# Nanobody mutations and their predicted effects on binding

The target is the dinitrogenase iron-molybdenum cofactor biosynthesis domain-containing protein from Nautiliaceae.

Target sequence: MKIVITSNGEFIGSKFCPHFEECKYLIVYDTKTKLYGARKSPSFNTKNILTLTKFLKQIYIKNIITGKKINDKFFKVFIPTKKDITVEEAIIDFLESYNF

Starting nanobody (each chain is numbered sequentially, not by an antibody scheme): QVQLVESGGGLVQPGGSLRLSCVASGFTLSESSFAAMGWFRQAPGKEREGLSRIGLFRGGRTSYSDSVKGRFTISRDNAKNTVYLQMNSLKPEDTAVYYCARLDYFVSPGNPYDYWGQGTQVTVSS

A model of the two together, with the target as the first chain:
Amino acid sequence: MKIVITSNGEFIGSKFCPHFEECKYLIVYDTKTKLYGARKSPSFNTKNILTLTKFLKQIYIKNIITGKKINDKFFKVFIPTKKDITVEEAIIDFLESYNF
Amino acid sequence: QVQLVESGGGLVQPGGSLRLSCVASGFTLSESSFAAMGWFRQAPGKEREGLSRIGLFRGGRTSYSDSVKGRFTISRDNAKNTVYLQMNSLKPEDTAVYYCARLDYFVSPGNPYDYWGQGTQVTVSS
Repeated sequence: MKIVITSNGEFIGSKFCPHFEECKYLIVYDTKTKLYGARKSPSFNTKNILTLTKFLKQIYIKNIITGKKINDKFFKVFIPTKKDITVEEAIIDFLESYNF
Repeated sequence: QVQLVESGGGLVQPGGSLRLSCVASGFTLSESSFAAMGWFRQAPGKEREGLSRIGLFRGGRTSYSDSVKGRFTISRDNAKNTVYLQMNSLKPEDTAVYYCARLDYFVSPGNPYDYWGQGTQVTVSS
């Protein structure tokens, strides 16, 4: 499955951004291939939540790691237990929340 | 070069206990951030079954399959660079070769695969 992580930078070693629509970058991680890519967030300049939620729906990403719940039933949101972490640490927190 | 060596297998009666060890070399458990260690088993004629996992990242979690939850406990000793599987209340159906593995969360260039030990035999029989 593909997951989007809100980020301050374009690498998985970058700081996790807990502010959904205000983040500069989106990291897309694929749990099957264990590969990732990055892109600039379409909402960074406007800080408009609908810009980001519409974009994520267009690319069919339902799973989000960010710092707040999103009032939209389309999305499943995971909020990391700590916020002062890297994107890698946020992904690991999510993956380790599953049973074996 | 990463190596994993399992030990502690053997013959045990039903209801008995065993502790398996997995000694790691070529990397340090406490300095590994982006992987987990896991225990697996394979009985003759069956597919390999995942049993337990322990995350290597600080604050890493343990998890168990339903088949062993409550009977088996995964743990680690960073000073010995070793992962353990404590197996209690053993049943004949636990008879298998047991493997430990390092399971990376991210693909890296030149090393895209998990690492496996050679296995240790566990036989639960009267």

Every structure and effect described here comes from computer prediction rather than measurement.

Trial 1. Problem: Assume the starting binder, our first working design, receives tyrosine in place of Arg53 and histidine in place of Tyr105. Is binding predicted to drop? Solution: Yes, sharply. In the working design, Arg53 of the CDR2 loop hydrogen-bonds to the backbone of target Tyr98 and rests against Phe100. Tyr105 of CDR3 lies against target Ile92, Leu95 and Glu96, and hydrogen-bonds to that glutamate. The variant cannot be placed reliably on the target, and either mutation could be responsible.

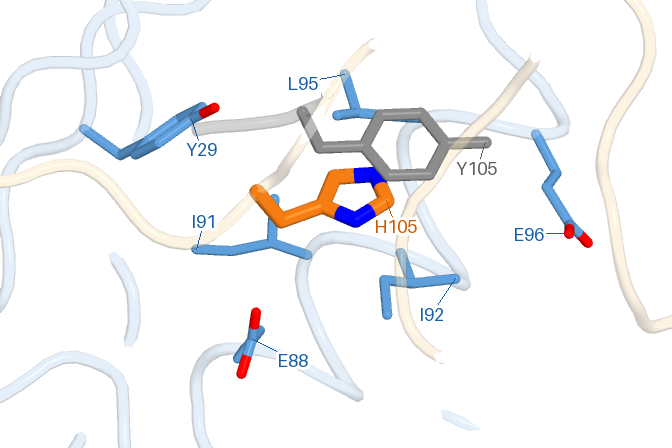
Histidine in place of Tyr105 near target Ile92, Leu95 and Glu96, with the old side chain gray, the new one orange and target residues blue. Dashes in these pictures mark polar contacts in a single prediction; the text counts only contacts that most of the models share.

Trial 2. Problem: With phenylalanine in place of Arg53 and histidine in place of Arg61, does predicted binding go down? Solution: Yes, it goes far down, and no dependable complex emerges. Arg61 in CDR2 normally forms a salt bridge with target Asp93 and lies along Glu96 and Ser97. Removing two long, positive side chains probably suits this acidic region poorly, though their separate costs are unknown.

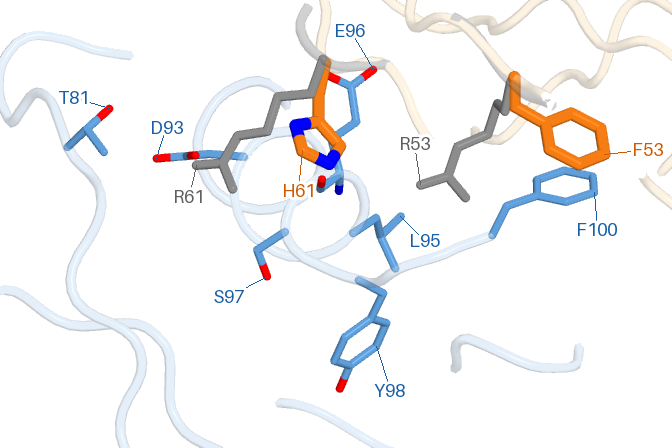
Phenylalanine in place of Arg53 and histidine in place of Arg61, overlaid on the earlier pose near target Asp93, Glu96, Tyr98 and Phe100.

Trial 3. Problem: Do methionine in place of Ser33 and leucine in place of Phe57 make the binder less effective? Solution: No, it is predicted to bind about equally well. Ser33 in CDR1 has no stable contact, and methionine only grazes target Ile92. In CDR2, Phe57 rests on target Glu89, whereas leucine rests on Ile92. One packing contact seems to substitute for another, and the working design stays unchanged.

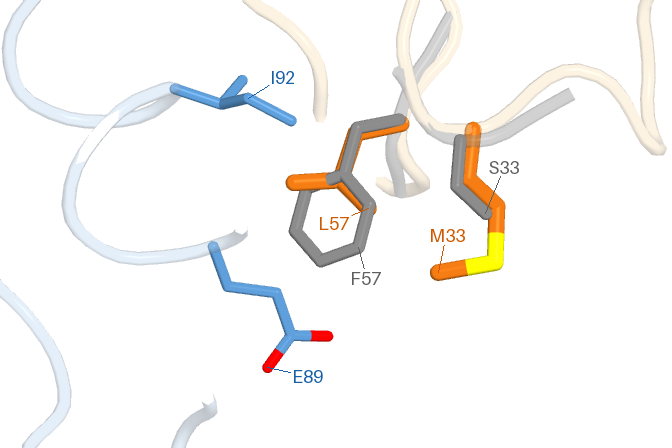
Methionine in place of Ser33 and leucine in place of Phe57, with target Glu89 and Ile92.

Trial 4. Problem: Should a variant with tyrosine in place of Phe106 be expected to bind worse than the working design? Solution: Yes, far worse. Phe106 in CDR3 nestles among target Ile12, Tyr29, Glu88, Ile91 and Ile92, a largely hydrophobic patch. Tyrosine adds only a hydroxyl, yet the variant has no trustworthy placement. The site plausibly lacks either room or a hydrogen-bonding partner for that group.

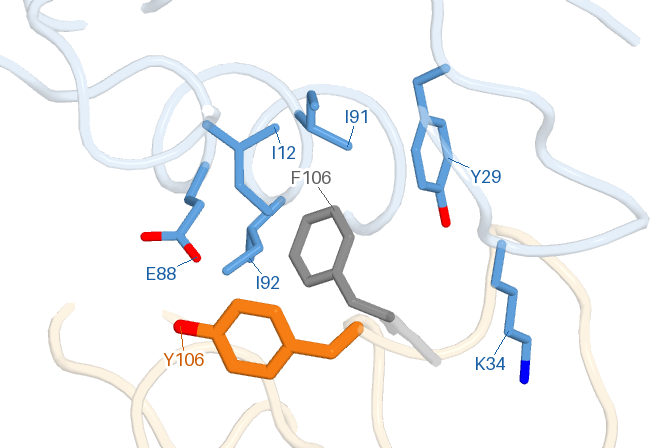
Tyrosine in place of Phe106, overlaid on the earlier pose among target Ile12, Tyr29, Ile91 and Ile92.

Trial 5. Problem: What is the predicted effect on binding of lysine in place of Phe34 and asparagine in place of Phe106? Solution: Negative, and strongly so. Phe34 in CDR1 covers target Glu88 and Ile92, which the binder's Phe106 also touches. With both rings replaced by polar side chains, the binding arrangement becomes uncertain. Leaving the hydrophobic patch without a matching partner is a likely cause.

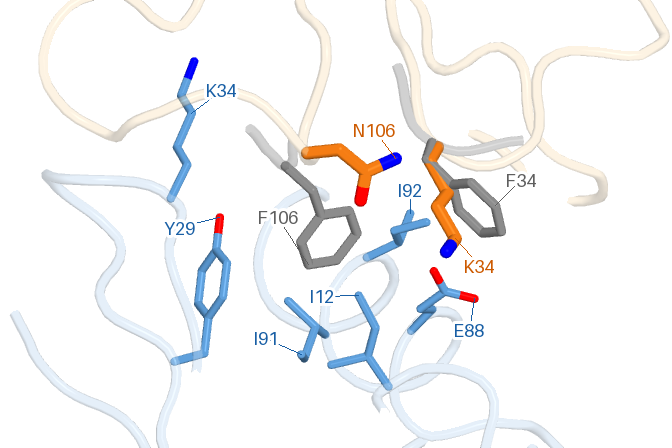
Lysine in place of Phe34 and asparagine in place of Phe106, overlaid on the earlier pose near target Tyr29, Glu88 and Ile92.

Trial 6. Problem: Suppose the binder has phenylalanine in place of Tyr105. Is binding predicted to fall? Solution: Yes, it is predicted to fall. Phenylalanine keeps the ring that lies against target Ile92 and Leu95 but lacks the hydroxyl for a hydrogen bond to Glu96. That bond probably matters, although the variant's placement is too uncertain to show which contacts survive.

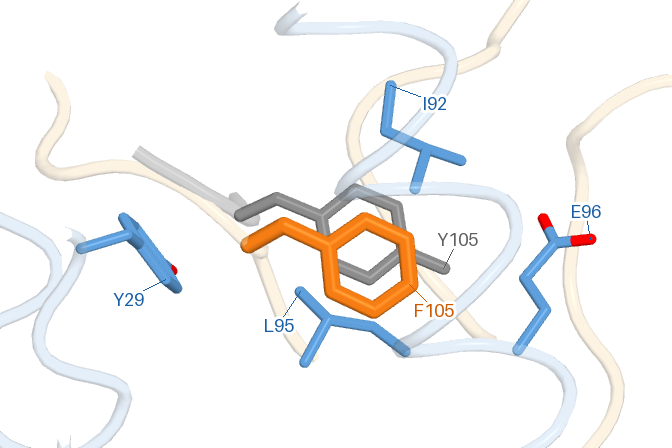
Phenylalanine in place of Tyr105, with target Tyr29, Ile92, Leu95 and Glu96.

Trial 7. Problem: With serine in place of Phe34 and glycine in place of Asp104, does predicted binding go down? Solution: No, it goes up, and both mutations enter the working design. Serine trades the ring's packing against target Glu88 and Ile92 for a hydrogen bond to Glu88. In CDR3, glycine keeps the backbone hydrogen bond that aspartate makes to target Lys34. The new polar contact may help, as may shedding a negative charge near an acidic surface, but neither mutation is tested alone.

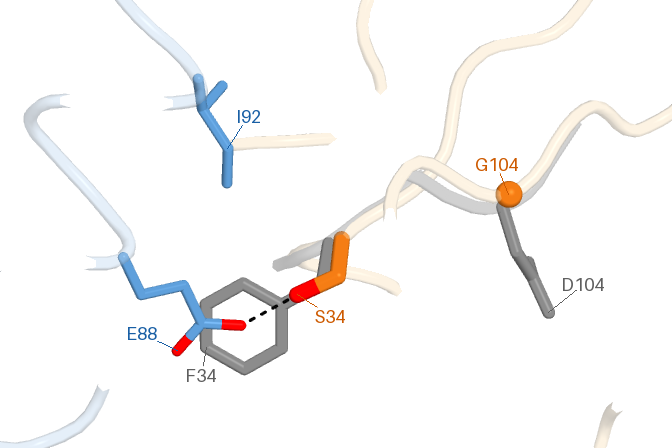
Serine in place of Phe34 and glycine in place of Asp104, with target Glu88 and Ile92.

Trial 8. Problem: Does leucine in place of Phe57 make this updated binder less effective? Solution: Yes, it is predicted to bind much less effectively. Phe57 now touches both target Glu89 and Ile92, and the smaller leucine yields no reliable complex. The same mutation is tolerated in trial 3, alongside the binder's Met33, Phe34 and Asp104, so its effect appears to depend on the surrounding residues.

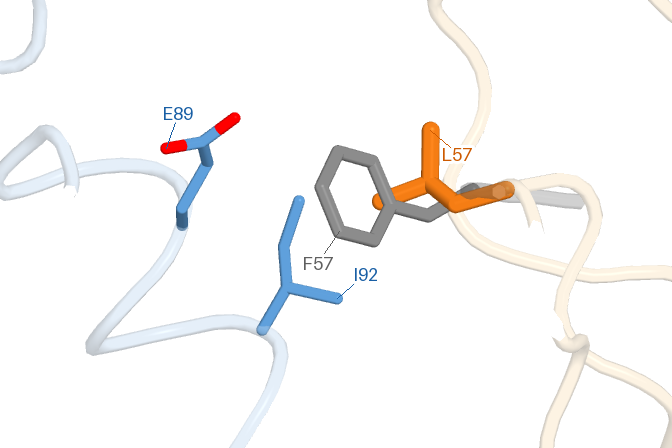
Leucine in place of Phe57, overlaid on the earlier pose beside target Glu89 and Ile92.

Trial 9. Problem: Is a variant with glutamate in place of Gly104 and alanine in place of Phe106 expected to bind worse than the working design? Solution: Yes, much worse, and its position on the target is unresolved. Alanine's methyl group is presumably too small to replace a ring that reaches target Ile12, Tyr29, Glu88 and Ile91. Glutamate also returns a negative charge to binder position 104, which may add to the loss.

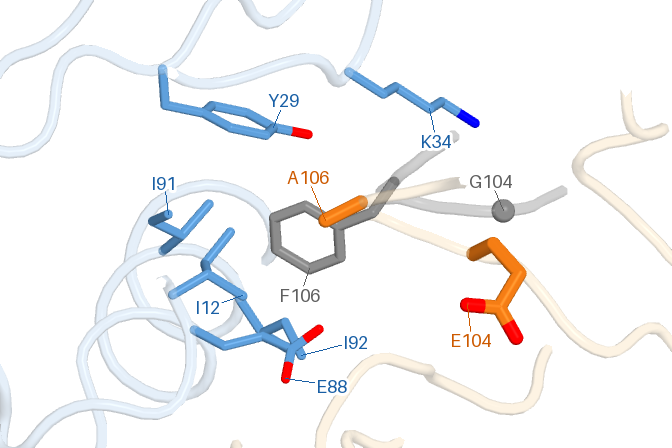
Glutamate in place of Gly104 and alanine in place of Phe106, with target Ile12, Tyr29, Lys34 and Ile91.

Trial 10. Problem: Briefly, how do asparagine in place of Gly60 and tryptophan in place of Arg61 affect predicted binding? Solution: Very negatively. Gly60 in CDR2 only brushes target Glu96, while its neighbor Arg61 pairs with target Asp93. Tryptophan cannot form that salt bridge, and replacing glycine may restrict the loop's shape. With no credible arrangement for the variant, both explanations remain tentative.

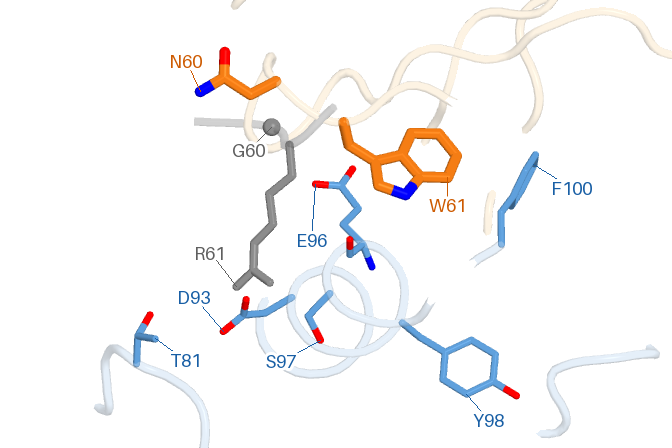
Asparagine in place of Gly60 and tryptophan in place of Arg61, with target Asp93, Glu96 and Ser97.

Trial 11. Problem: Assume arginine is introduced in place of Phe57. Is binding predicted to drop? Solution: No, it is predicted to rise, and Arg57 joins the working design. Phenylalanine lies against target Glu89 and Ile92. Arginine keeps the Ile92 contact and reaches target Glu96, packing against it and forming a salt bridge. Its hydrocarbon stem and charged tip seem well matched to an isoleucine surrounded by acidic residues. The gain comes despite losing binder Arg58's salt bridge to target Glu89 and framework Ser63's contact with target Phe100.

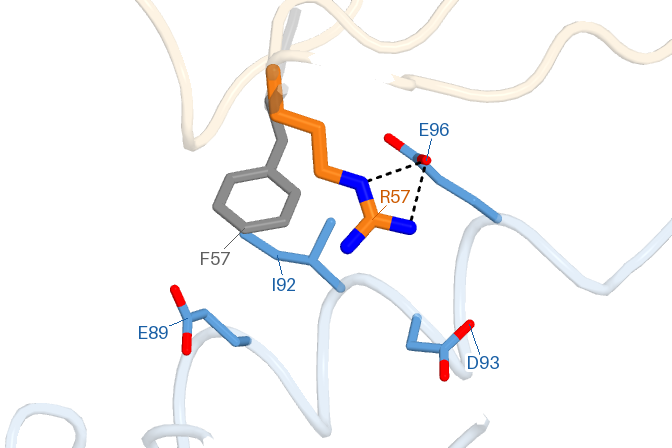
Arginine in place of Phe57, with target Glu89, Ile92, Asp93 and Glu96.

Trial 12. Problem: With tryptophan in place of Arg57 and leucine in place of Arg61, does predicted binding decline? Solution: Yes, steeply. These arginines form salt bridges with target Glu96 and Asp93, respectively, and without them the binder finds no convincing fit. Hydrophobic bulk appears to be a poor substitute for positive charge along this acidic helix.

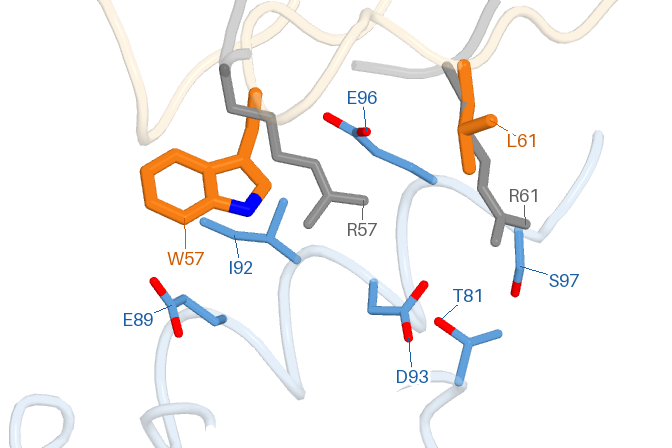
Tryptophan in place of Arg57 and leucine in place of Arg61, with target Ile92, Asp93 and Glu96.

Trial 13. Problem: Do histidine in place of Phe106 and glutamate in place of Asp114 render the binder less effective? Solution: Yes, predicted binding is far weaker, with no well-defined complex. Histidine offers the hydrophobic patch a smaller, more polar ring. Asp114 in CDR3 forms a salt bridge with target Lys34, and glutamate keeps the charge but lengthens the reach. Trial 4 makes position 106 the likelier source of trouble, without clearing position 114.

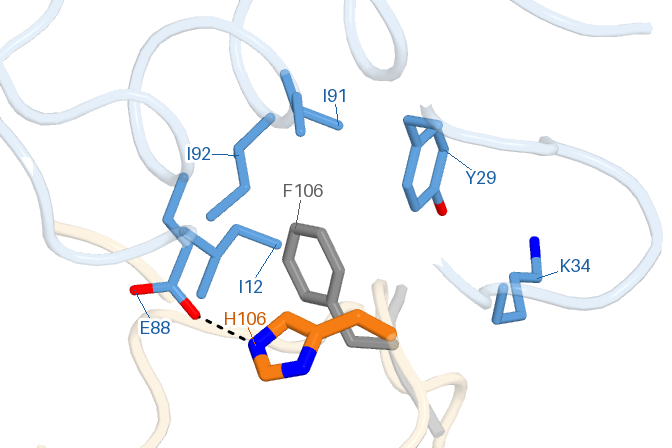
Histidine in place of Phe106, with target Ile12, Tyr29, Ile91 and Ile92.

Trial 14. Problem: Should isoleucine in place of Arg53 give weaker predicted binding than the working design? Solution: Yes, weaker. Arg53 here hydrogen-bonds to the backbone of target Leu95 and Tyr98 and leans on Phe100. Isoleucine preserves the Phe100 contact, but its side chain cannot donate hydrogen bonds. This suggests that arginine's polar tip contributes something packing alone cannot supply.

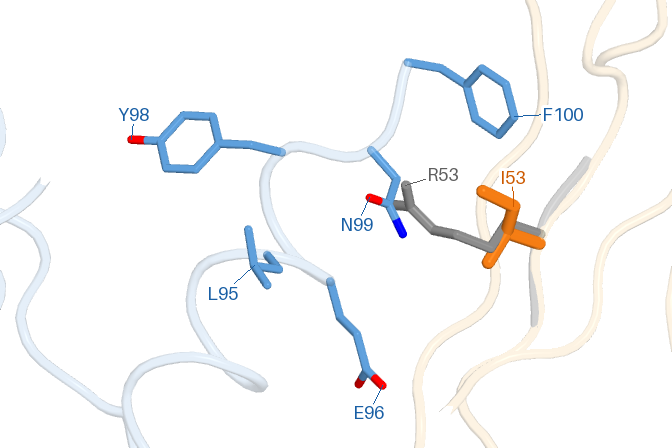
Isoleucine in place of Arg53, with target Leu95, Tyr98 and Phe100.

Trial 15. Problem: What is the predicted effect on binding of phenylalanine in place of Tyr105 and leucine in place of Phe106? Solution: Negative, by a wide margin. The first mutation removes the hydroxyl available to target Glu96, already unfavorable in trial 6. The second stays hydrophobic but may fit against target Tyr29 and Ile91 less well than a flat ring. The modelled complex is too uncertain to confirm this.

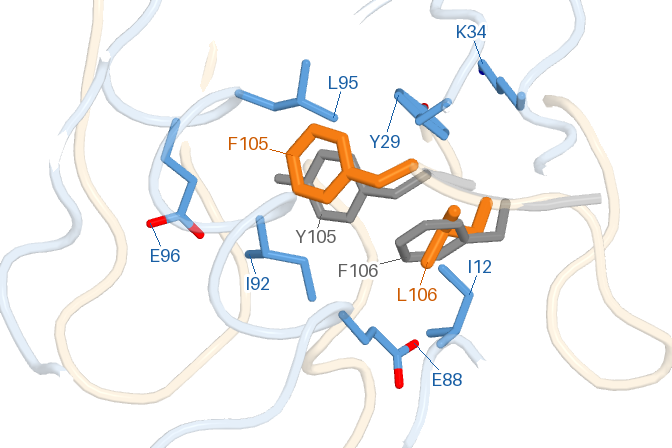
Phenylalanine in place of Tyr105 and leucine in place of Phe106, with target Tyr29, Ile92, Leu95 and Glu96.

Trial 16. Problem: Suppose the binder takes threonine in place of Ser33 and lysine in place of Val107. Is binding predicted to drop? Solution: No, it is predicted to rise, and both mutations are carried forward. Threonine, like serine, only skims target Ile92. In CDR3, lysine keeps valine's backbone-to-backbone hydrogen bond with target Lys34 and its packing against Lys34 and Leu35. Binder Arg57 meanwhile stops packing against target Glu96. These contacts do not explain the gain, and neither mutation can take sole credit.

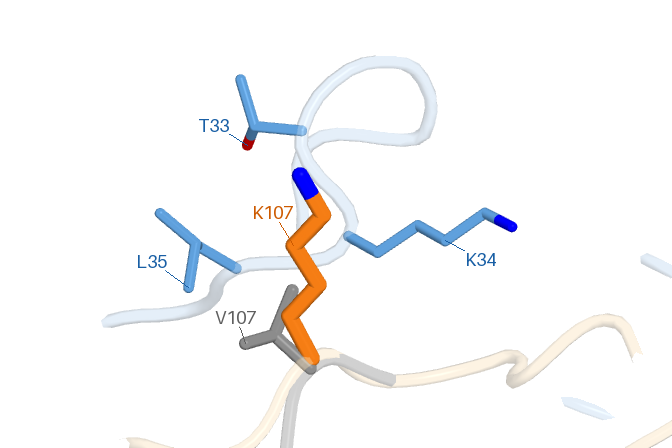
Lysine in place of Val107, with target Thr33, Lys34 and Leu35.

Trial 17. Problem: With tyrosine in place of both Phe106 and Lys107, does predicted binding go down? Solution: Yes, a long way, and the binder cannot be positioned with confidence. As in trial 4, an added hydroxyl probably suits the patch around target Ile12 and Ile91 poorly. That could mask any effect of the second tyrosine, which replaces a residue lying along target Lys34 and Leu35.

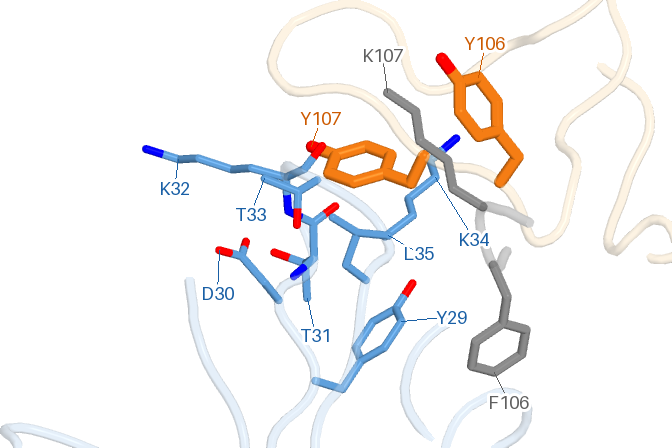
Tyrosine in place of Phe106 and Lys107, overlaid on the earlier pose near target Tyr29, Lys34 and Leu35.

Trial 18. Problem: Does leucine in place of Gly55 make the binder less effective? Solution: Yes, it is predicted to bind far less effectively. Gly55 in CDR2 scarcely meets target Glu96, whereas leucine presses against Ile92 and Glu96. Binder Arg57 loses both its contact with target Ile92 and its salt bridge to Glu96. Binder Arg53 gains a bridge to that glutamate but loses its hydrogen bond to the backbone of target Tyr98. The added bulk seems to displace more useful interactions than it creates.

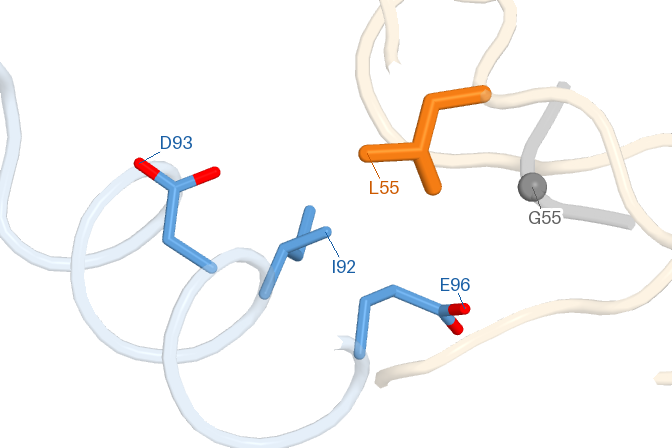
Leucine in place of Gly55, with target Ile92, Asp93 and Glu96.

The best design overall is the working design from trial 16, carrying Thr33, Ser34, Arg57, Gly104 and Lys107. It is predicted to bind far better than the start, with moderate confidence in the modelled interface.

Final sequence: QVQLVESGGGLVQPGGSLRLSCVASGFTLSESTSAAMGWFRQAPGKEREGLSRIGLRRGGRTSYSDSVKGRFTISRDNAKNTVYLQMNSLKPEDTAVYYCARLGYFKSPGNPYDYWGQGTQVTVSS

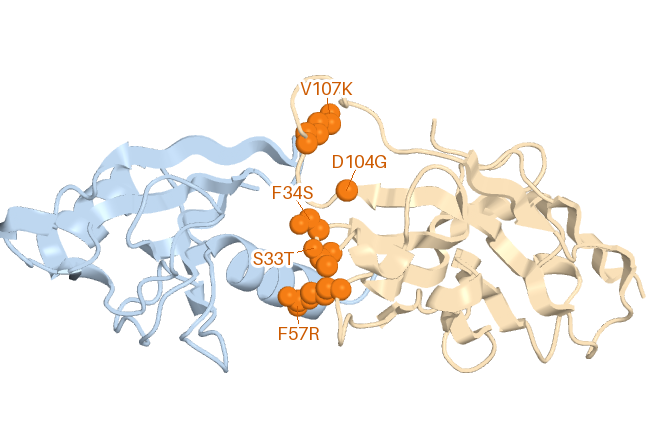
The whole final complex, with the target pale blue, the binder pale orange and side chains that differ from the start as orange spheres.

Against this target, the predictions favor a CDR3 built around two aromatic residues. Phe106 covers the hydrophobic patch at target Ile12, Tyr29, Ile91 and Ile92, and every variant that replaces it fares far worse, though only tyrosine is tested alone. Tyr105 combines packing with a hydrogen bond to target Glu96. A hydroxyl is thus favored on one ring and disfavored on the next. Nearby, binder positions 104 and 107 hold target Lys34 through their backbones and accept glycine and lysine, while Asp114 supplies a salt bridge.

In CDR2, the predictions favor long, positive side chains. Arg57 spans target Ile92 and pairs with Asp93 and Glu96 in the final complex. Arg53 hydrogen-bonds to the backbone of target Tyr98 and rests on Phe100. Arg61 contacts target Glu96 and seems worth keeping, although it is never mutated alone and its bridge to Asp93 is absent from the final model. In CDR1, serine at position 34, introduced together with Gly104, offers a small polar partner for target Glu88.

The predictions argue against replacing the binder's Phe106, removing the hydroxyl of Tyr105, exchanging these CDR2 arginines for hydrophobic or aromatic residues, and crowding them with a bulky side chain at Gly55.